# Mutating a nanobody against an arrestin-like protein

The target is an arrestin-like N-terminal domain-containing protein from Euzebya.

Target sequence: MIVLETDRRVAVVGDVVRARASWQHDKAPKEVRVELRWYTEGRGTRNRGVVDRVVHTADAGPIPPVFEAVLTVPREGPVTYDGSMIRIRWEVHATVDVAWARDPDQSVPLVVRPGVAEDG

Starting nanobody, numbered sequentially along the chain: QVQLVESGGGLVQPGGSLRLSCAASGFTSGIRPMSWVRQAPGEGFEWVSSIFTDGVTYDGDSAKGRFTTSRDDAKNTLYLQMSNLQPEDTGVYYCATLIYDGSRRASSSWGQGTQVTVSS

In silico complex, binder last:
Amino acid sequence: MIVLETDRRVAVVGDVVRARASWQHDKAPKEVRVELRWYTEGRGTRNRGVVDRVVHTADAGPIPPVFEAVLTVPREGPVTYDGSMIRIRWEVHATVDVAWARDPDQSVPLVVRPGVAEDG
Amino acid sequence: QVQLVESGGGLVQPGGSLRLSCAASGFTSGIRPMSWVRQAPGEGFEWVSSIFTDGVTYDGDSAKGRFTTSRDDAKNTLYLQMSNLQPEDTGVYYCATLIYDGSRRASSSWGQGTQVTVSS
Repeated sequence: MIVLETDRRVAVVGDVVRARASWQHDKAPKEVRVELRWYTEGRGTRNRGVVDRVVHTADAGPIPPVFEAVLTVPREGPVTYDGSMIRIRWEVHATVDVAWARDPDQSVPLVVRPGVAEDG
Repeated sequence: QVQLVESGGGLVQPGGSLRLSCAASGFTSGIRPMSWVRQAPGEGFEWVSSIFTDGVTYDGDSAKGRFTTSRDDAKNTLYLQMSNLQPEDTGVYYCATLIYDGSRRASSSWGQGTQVTVSS
């Protein structure tokens, strides 16, 4: 079980999104990743991208069952789009990577808007 | 290098209280998430509680209602106030924090632990 929370559900390009994750699992994770992603839905070629990622590894010792990440929405790249033929969706995604089992994961949706003219 | 030193452990009777401290040093900047983790004799690590950078706490099942985690940012010190202690709470209590290696990677740094013994 992963609980994933973000400080916002709507962001403008260039904004920072703060994520916090907590989990319980009977196997110690080797790695925990929190990623900012977009993907397409609808007709045509399916595309996806990871635009930011923060990784916590067990190299120096066991990983505590909490993680906090700061992710930046890039100023260039896709924004949320809800067209009839293709849709672009964004999410913050957490993965708890455990050995020899399916990795627990969780997502929180994010709406990404373009910048406004007064932004400079 | 970040160094963590736990203190405040000791022998206490069932129903008693203790306050653990974790003094952190070697931080170059910023407040980090911190956690309390314990290990009973002959058992694995059990997560007790965590505090995020904004002061919000997240408690494990064994800690809910009895333990309070707090932080004094000016002193870089994490506290665990334990009340209504029972023999099952006996163990070594460690504090842990995230260490970032200058980019998008994190690992944990752990203290040496402080012994808590709950016995008649």

All structures and outcomes here are computed predictions, and none has been tested by experiment.

## Step 1: P33A + F52L + S108Y

The binder's Pro33 in CDR1 rests against target Glu68, its Phe52 in CDR2 covers target Arg20, Val66 and Glu68, and its Ser108 in CDR3 hydrogen-bonds to target His56. When these mutations are applied, predicted binding should stay about the same, so the starting design remains the current lead.

Ala33 and Leu52 largely withdraw from target Glu68, while Tyr108 trades hydrogen bonding for packing against target His56 and Pro64. The new packing may offset the losses.

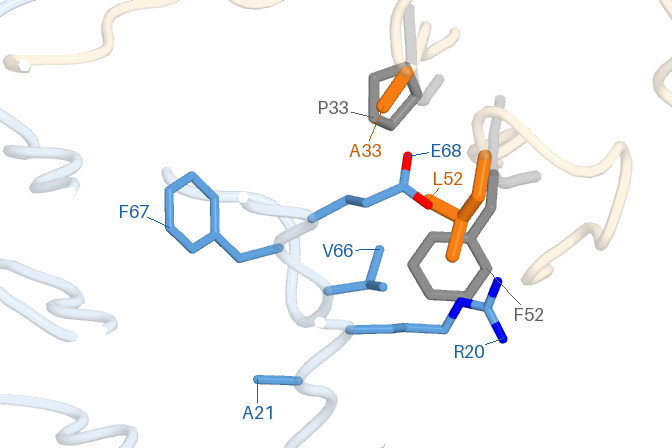
F52L and P33A near target Arg20, Val66 and Glu68, with old side chains gray, new ones orange and target residues blue. Throughout, dashed lines are the polar contacts of just the one model drawn; the discussion ignores those that don't recur across predictions.

## Step 2: R105W

Binder Arg105 in CDR3 only grazes target Val55 and Thr57. Assessed with tryptophan here, the binder is predicted to fall far below the current lead.

No reliable pose emerges, and the sparse original contacts do not explain the loss. Because the flanking binder residues pair their backbones with a target strand, a rigid ring between them may disturb that pairing.

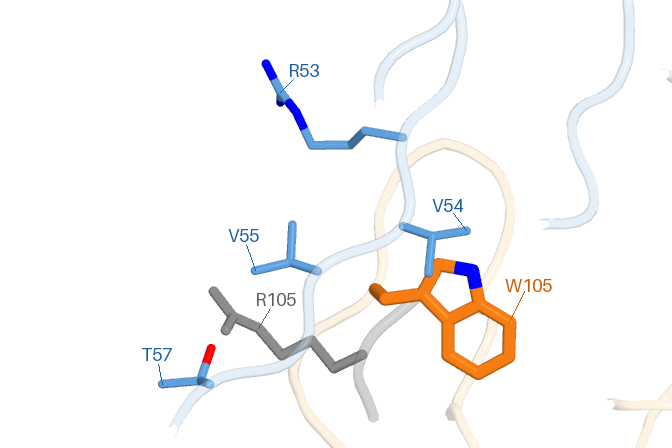
R105W beside target Val54, Val55 and Thr57.

## Step 3: F52L

This mutation alone replaces the binder's ring over target Arg20, Val66 and Glu68. After F52L, the binder is expected to bind as before, and the current lead keeps Phe52.

Leucine reaches the same target residues, which suggests that in this pose an aliphatic side chain serves as well as an aromatic one.

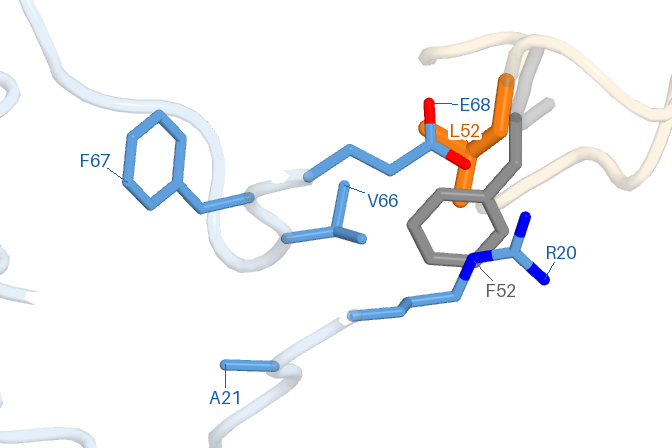
F52L against target Arg20, Val66 and Glu68.

## Step 4: S107L

Binder Ser107 in CDR3 lies just within reach of target His56, Thr57 and Ala60. With S107L applied, predicted affinity should hold about level, and the mutation is not kept.

Leu107 meets target Ala60, and binder Arg105 gains a salt bridge to target Asp59. Extra contacts with this target loop apparently add little.

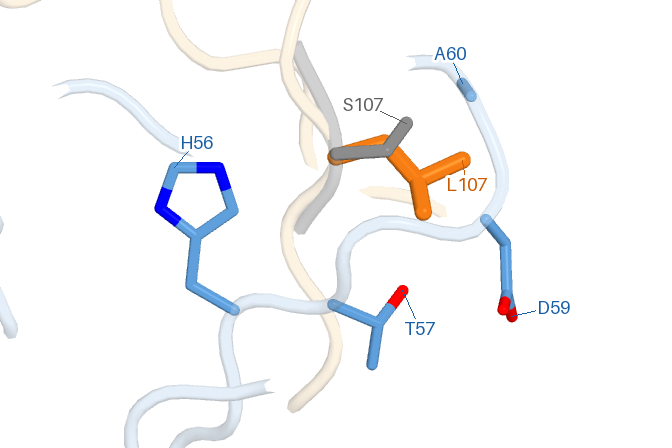
S107L near target His56, Asp59 and Ala60.

## Step 5: S35D + Y100F + R105E

Binder Ser35 in CDR1 skims target Pro64 and Val66. In CDR3, Tyr100 hydrogen-bonds to the backbone of target Glu68, and Arg105 brushes target Val55 and Thr57. Assessed together, the mutations are predicted to leave the binder far behind the current lead.

The variant cannot be placed with confidence. Phenylalanine lacks the hydrogen-bonding hydroxyl, and the added negative charge may repel target Asp59 and Glu68, but these effects cannot be separated.

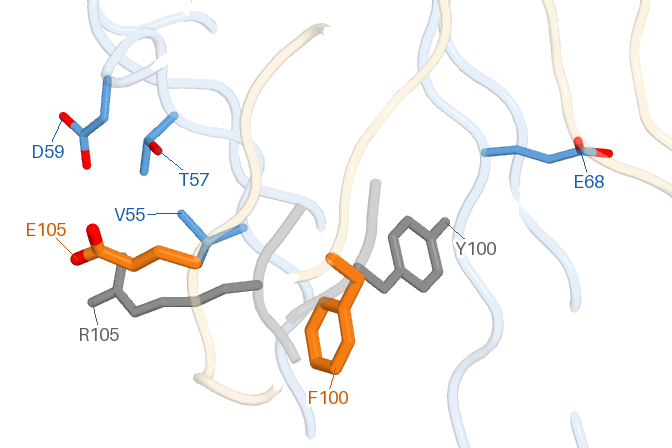
Y100F and R105E, overlaid on the earlier pose, near target Val55, Asp59 and Glu68.

## Step 6: Y58V

Binder Tyr58 in CDR2 leans on target Ser22. After Y58V, the binder is predicted to bind more tightly, and it becomes the current lead.

Val58 still touches target Ser22. Elsewhere, binder Ile31 gains packing against target Glu68 and Val70, while CDR3 loses some hydrogen bonding to target His56 and Thr57. The local contact does not explain the gain, though the smaller side chain may let the binder settle differently.

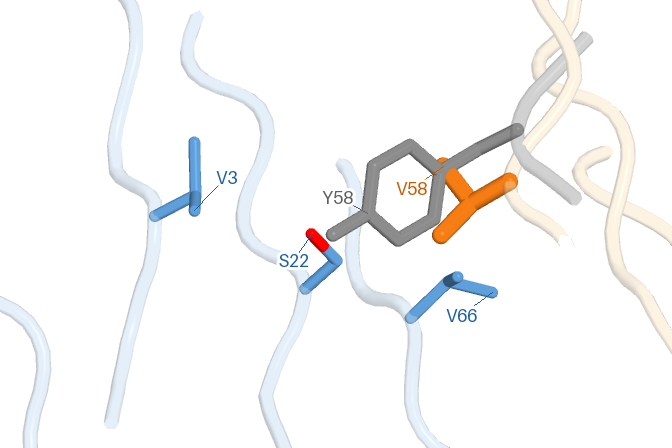
Y58V beside target Ser22 and Val66.

## Step 7: S108T

Binder Ser108 now holds target His56 through a backbone hydrogen bond. When S108T is applied, modelled binding should persist essentially unchanged, so the current lead stands.

Thr108 hydrogen-bonds to the same histidine, probably because it retains a hydroxyl. Binder Pro33 and Thr53 gain packing as Ile31 loses it, in what seems an even exchange.

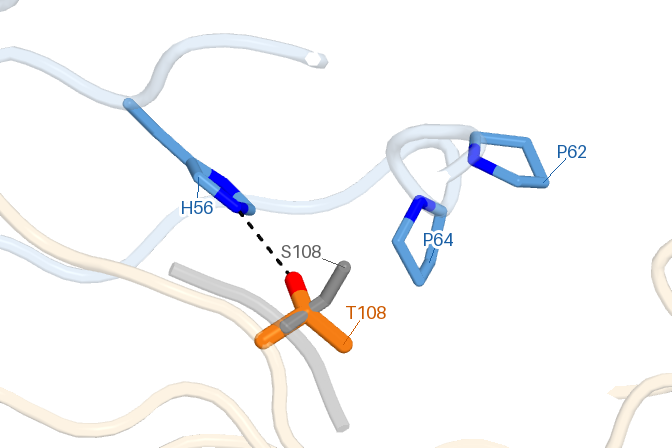
S108T near target His56, Pro62 and Pro64.

## Step 8: D54N + Y100E + S108T

Binder Asp54 in CDR2 forms a salt bridge with target Arg20. Binder Tyr100 touches target Val54 and hydrogen-bonds to the Glu68 backbone, while Ser108 has its backbone bond to target His56. On assessment, this variant is predicted to outperform the current lead and replaces it.

Asn54 packs against target Arg20, Glu100 scarcely reaches target Val54, and Thr108 hydrogen-bonds to target His56. Binder Pro33, Trp47 and Thr53 gain packing. Since S108T alone is neutral, the benefit probably involves one or both of the other mutations, although the contacts do not show how. The lost salt bridge appears dispensable.

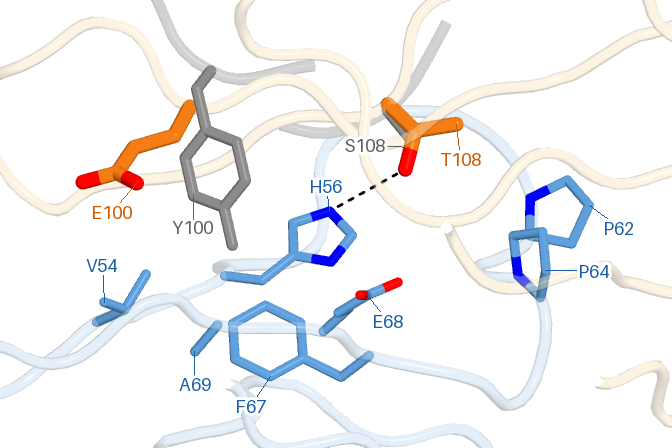
Y100E and S108T near target Val54, His56 and Glu68.

## Step 9: P33A + T57V + V58F

Binder Pro33 sits against target Val66, Phe67 and Glu68. In CDR2, the binder's own Thr57 makes no lasting contact, and Val58 touches target Ser22. After these mutations, the binder is expected to bind more tightly, and all three enter the current lead.

The pose shifts. Phe58 spreads over target Glu5, Thr6, Asp7 and Arg20, Ala33 touches target Glu68, and Val57 still has no steady partner. Binder framework residues Val37 and Phe45 close on target Pro65. The broad phenyl ring may stabilize this arrangement, and removing proline may help CDR1 adapt, but no single mutation can take the credit.

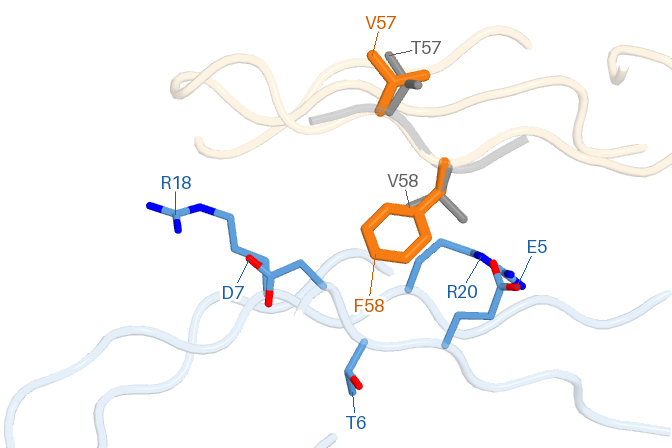
V58F and T57V near target Glu5, Thr6, Asp7 and Arg20, with the earlier binder overlaid on the variant's pose.

## Step 10: S35N + F58L + E100Q

Binder Ser35 lightly touches target Val66 and Glu68, Phe58 covers the target patch around Thr6 and Arg20, and Glu100 now rests on target Val54. With these mutations applied, predicted binding should remain much the same, and the current lead is retained.

The pose moves again. Leu58 makes little contact, but Asn35 meets target Pro64, and Gln100 packs against target Val54 and Ala69 while hydrogen-bonding to the Val70 backbone. These gains may compensate for the missing ring.

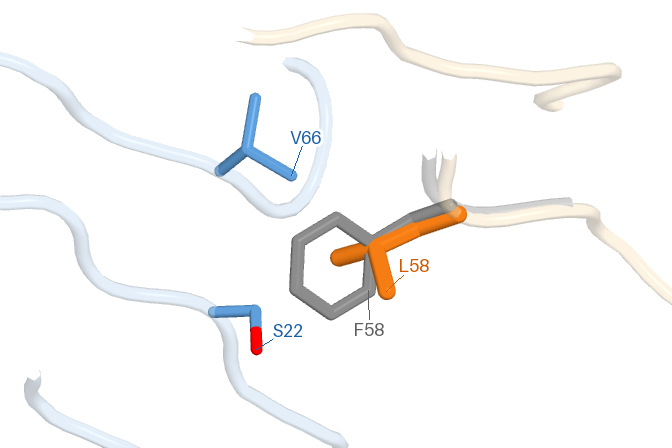
F58L near target Ser22 and Val66, with the earlier binder overlaid on the variant's pose.

## Step 11: S35W + E100F + T108Q

Binder Ser35 grazes target Val66 and Glu68, Glu100 contacts target Val54, and Thr108 hydrogen-bonds to target His56 while touching Pro64. Assessed as a set, the mutations give a binder predicted to underperform the current lead by a wide margin.

There is no dependable pose to inspect. Every replacement is larger, so crowding is plausible, though its source is uncertain.

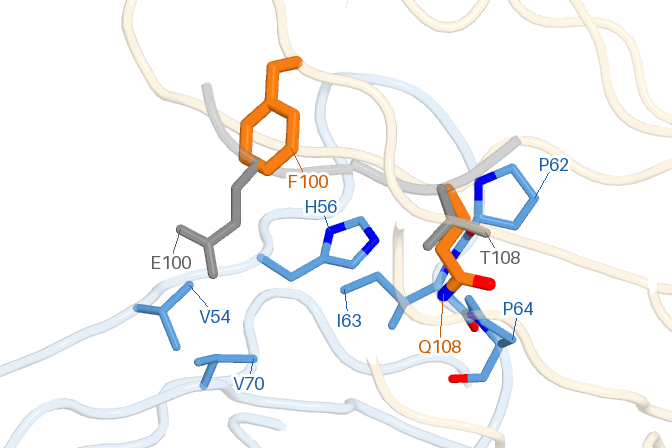
T108Q and E100F, overlaid on the earlier pose, near target Val54, His56 and Pro64.

## Step 12: S50D + N54F + F58Y

In the binder's CDR2, Ser50 hydrogen-bonds to target Glu68, Asn54 now hydrogen-bonds to target Arg18, and Phe58 lies across target Glu5, Thr6, Asp7 and Arg20. After these mutations, the binder is predicted to bind far more loosely and is set aside.

Its placement is unresolved. Asp50 would put a carboxylate beside target Glu68, making repulsion a reasonable suspect. Phe54 would also forfeit a hydrogen bond, and Tyr58 would have to accommodate a hydroxyl.

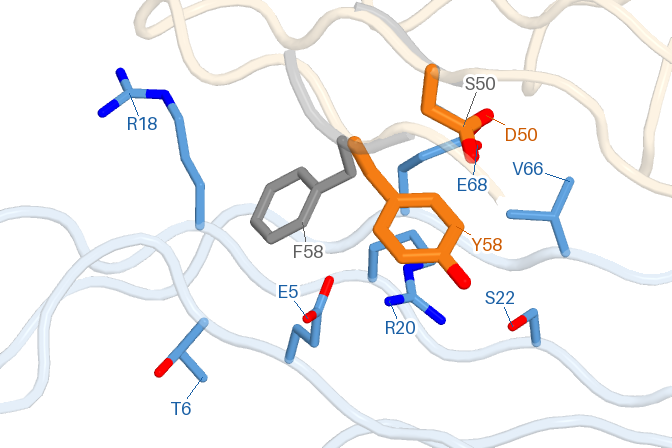
F58Y and S50D, overlaid on the earlier pose, near target Glu5, Arg20 and Glu68.

## Step 13: A106E

Binder Ala106 in CDR3 makes backbone hydrogen bonds to target Val55 and His56 and nestles against His56 and Phe67. When A106E is applied, predicted binding should weaken sharply, so alanine stays.

No convincing complex is found. Glutamate probably cannot fit its length and charge into the space of a methyl group without prying the paired backbones apart.

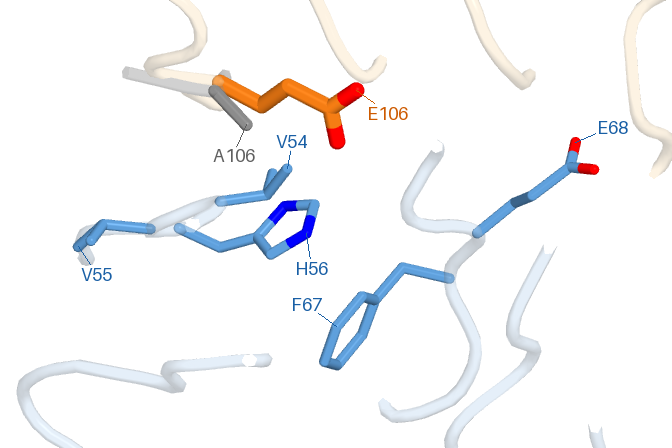
A106E against target Val55, His56 and Phe67.

## Step 14: S35N

Binder Ser35, in marginal contact with target Val66 and Glu68, now changes alone. Assessed with asparagine here, the binder is predicted to perform far worse than the current lead.

The variant has no trustworthy pose, yet the same mutation is tolerated in step 10 alongside F58L + E100Q. Asparagine may fit only when other changes let the binder reposition. Light contact does not guarantee spare room.

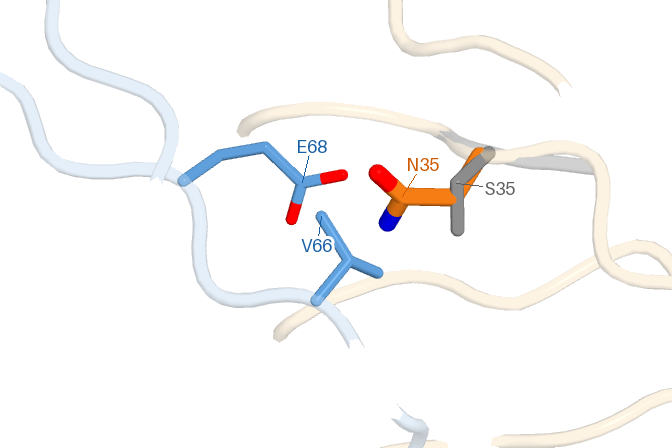
S35N, overlaid on the earlier pose, near target Val66 and Glu68.

## Step 15: S35T + A106I + T108I

Binder Ser35 borders target Val66 and Glu68, Ala106 fits against target Val55, His56 and Phe67, and Thr108 engages target His56 and Pro64. After these mutations, much looser binding is expected, and none is carried forward.

The new contacts cannot be established. Ile106 may overfill the alanine site, as proposed for glutamate, while Ile108 lacks a hydroxyl for target His56. Thr35 may add to the crowding.

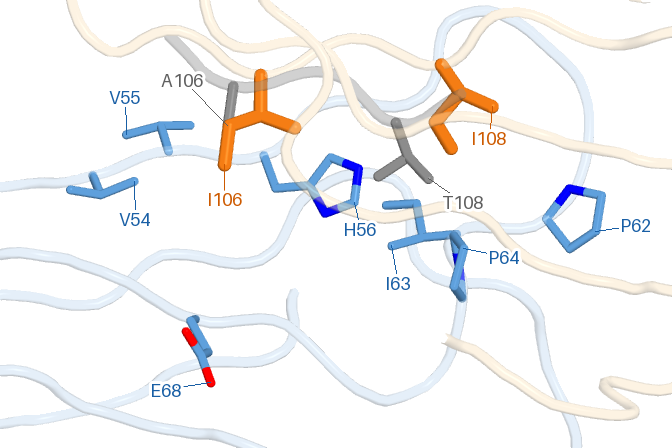
A106I and T108I near target Val55, His56 and Pro64.

## Step 16: S35Y + S50F + T108W

Aromatic rings replace binder Ser35 near target Val66, Ser50 bonded to target Glu68, and Thr108 bonded to target His56. Once they are introduced, modelled affinity should drop steeply, leaving the current lead in place.

No clear binding mode appears. Added bulk and lost hydrogen bonds are likely causes, although step 1 shows that position 108 can accept a ring in another context.

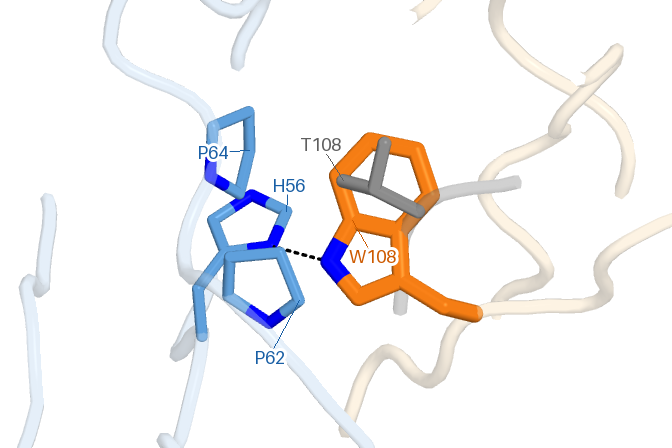
T108W near target His56, Pro62 and Pro64.

## Step 17: F52Y

Binder Phe52 now lies against target Arg18, Glu68, Ala69 and Val70. Assessed with tyrosine here, the binder is predicted to trail the current lead badly, and phenylalanine stays.

The pose becomes uncertain although only a hydroxyl is added. The site may lack room or a partner for that polar group. A preference for nonpolar side chains would also fit the tolerance of leucine in the earlier pose.

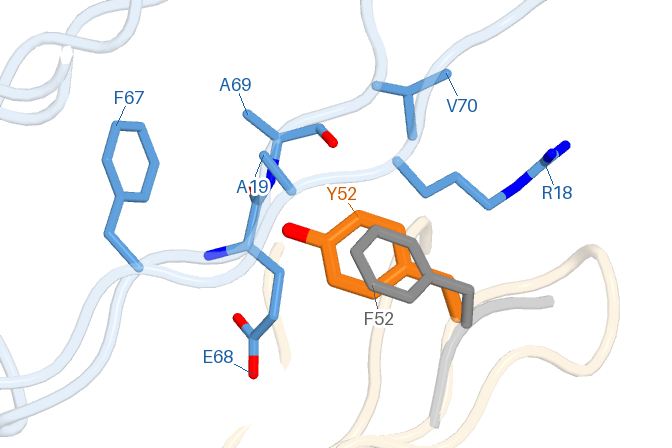
F52Y, overlaid on the earlier pose, near target Arg18, Glu68, Ala69 and Val70.

## The final design

The best design comes from step 9 and is predicted to bind far better than the starting nanobody. Relative to the start, it carries P33A + D54N + T57V + Y58F + Y100E + S108T, and its interface is modelled with confidence.

Final sequence: QVQLVESGGGLVQPGGSLRLSCAASGFTSGIRAMSWVRQAPGEGFEWVSSIFTNGVVFDGDSAKGRFTTSRDDAKNTLYLQMSNLQPEDTGVYYCATLIEDGSRRASTSWGQGTQVTVSS

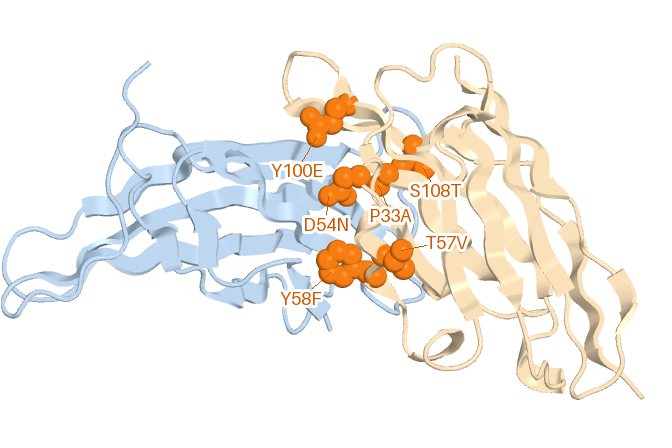
The final complex, with the target pale blue, the binder pale orange and side chains that differ from the start as orange spheres.

## What this target wants from a binder

The predictions favor a CDR3 that runs along the target strand containing Val55 and His56. Binder Arg104 and Ala106 supply backbone hydrogen bonds, and Arg104 adds a salt bridge to target Asp52. The favored residues nearby are arginine at 105, a very small side chain at 106, and a small hydroxyl-bearing one at 108 for target His56.

Elsewhere, the models favor hydrophobic packing with small, neutral polar partners for the target's charges. Binder Val37, Phe45, Trp47 and Trp110 gather around target Pro64 and Pro65. Binder Phe52 covers target Ala69 and Val70, and Phe58 reaches the target patch around Thr6. Binder Ser50 and Asn54 hydrogen-bond to target Glu68 and Arg18, respectively, while position 100 accepts glutamate or glutamine in the combinations tried.

Single mutations argue against tryptophan at binder position 105 and, in the final pose, against glutamate at 106, tyrosine at 52 and asparagine at 35. Combined mutations suggest, less firmly, avoiding acidic or bulky residues at 35 and 50, where the binder faces target Glu68.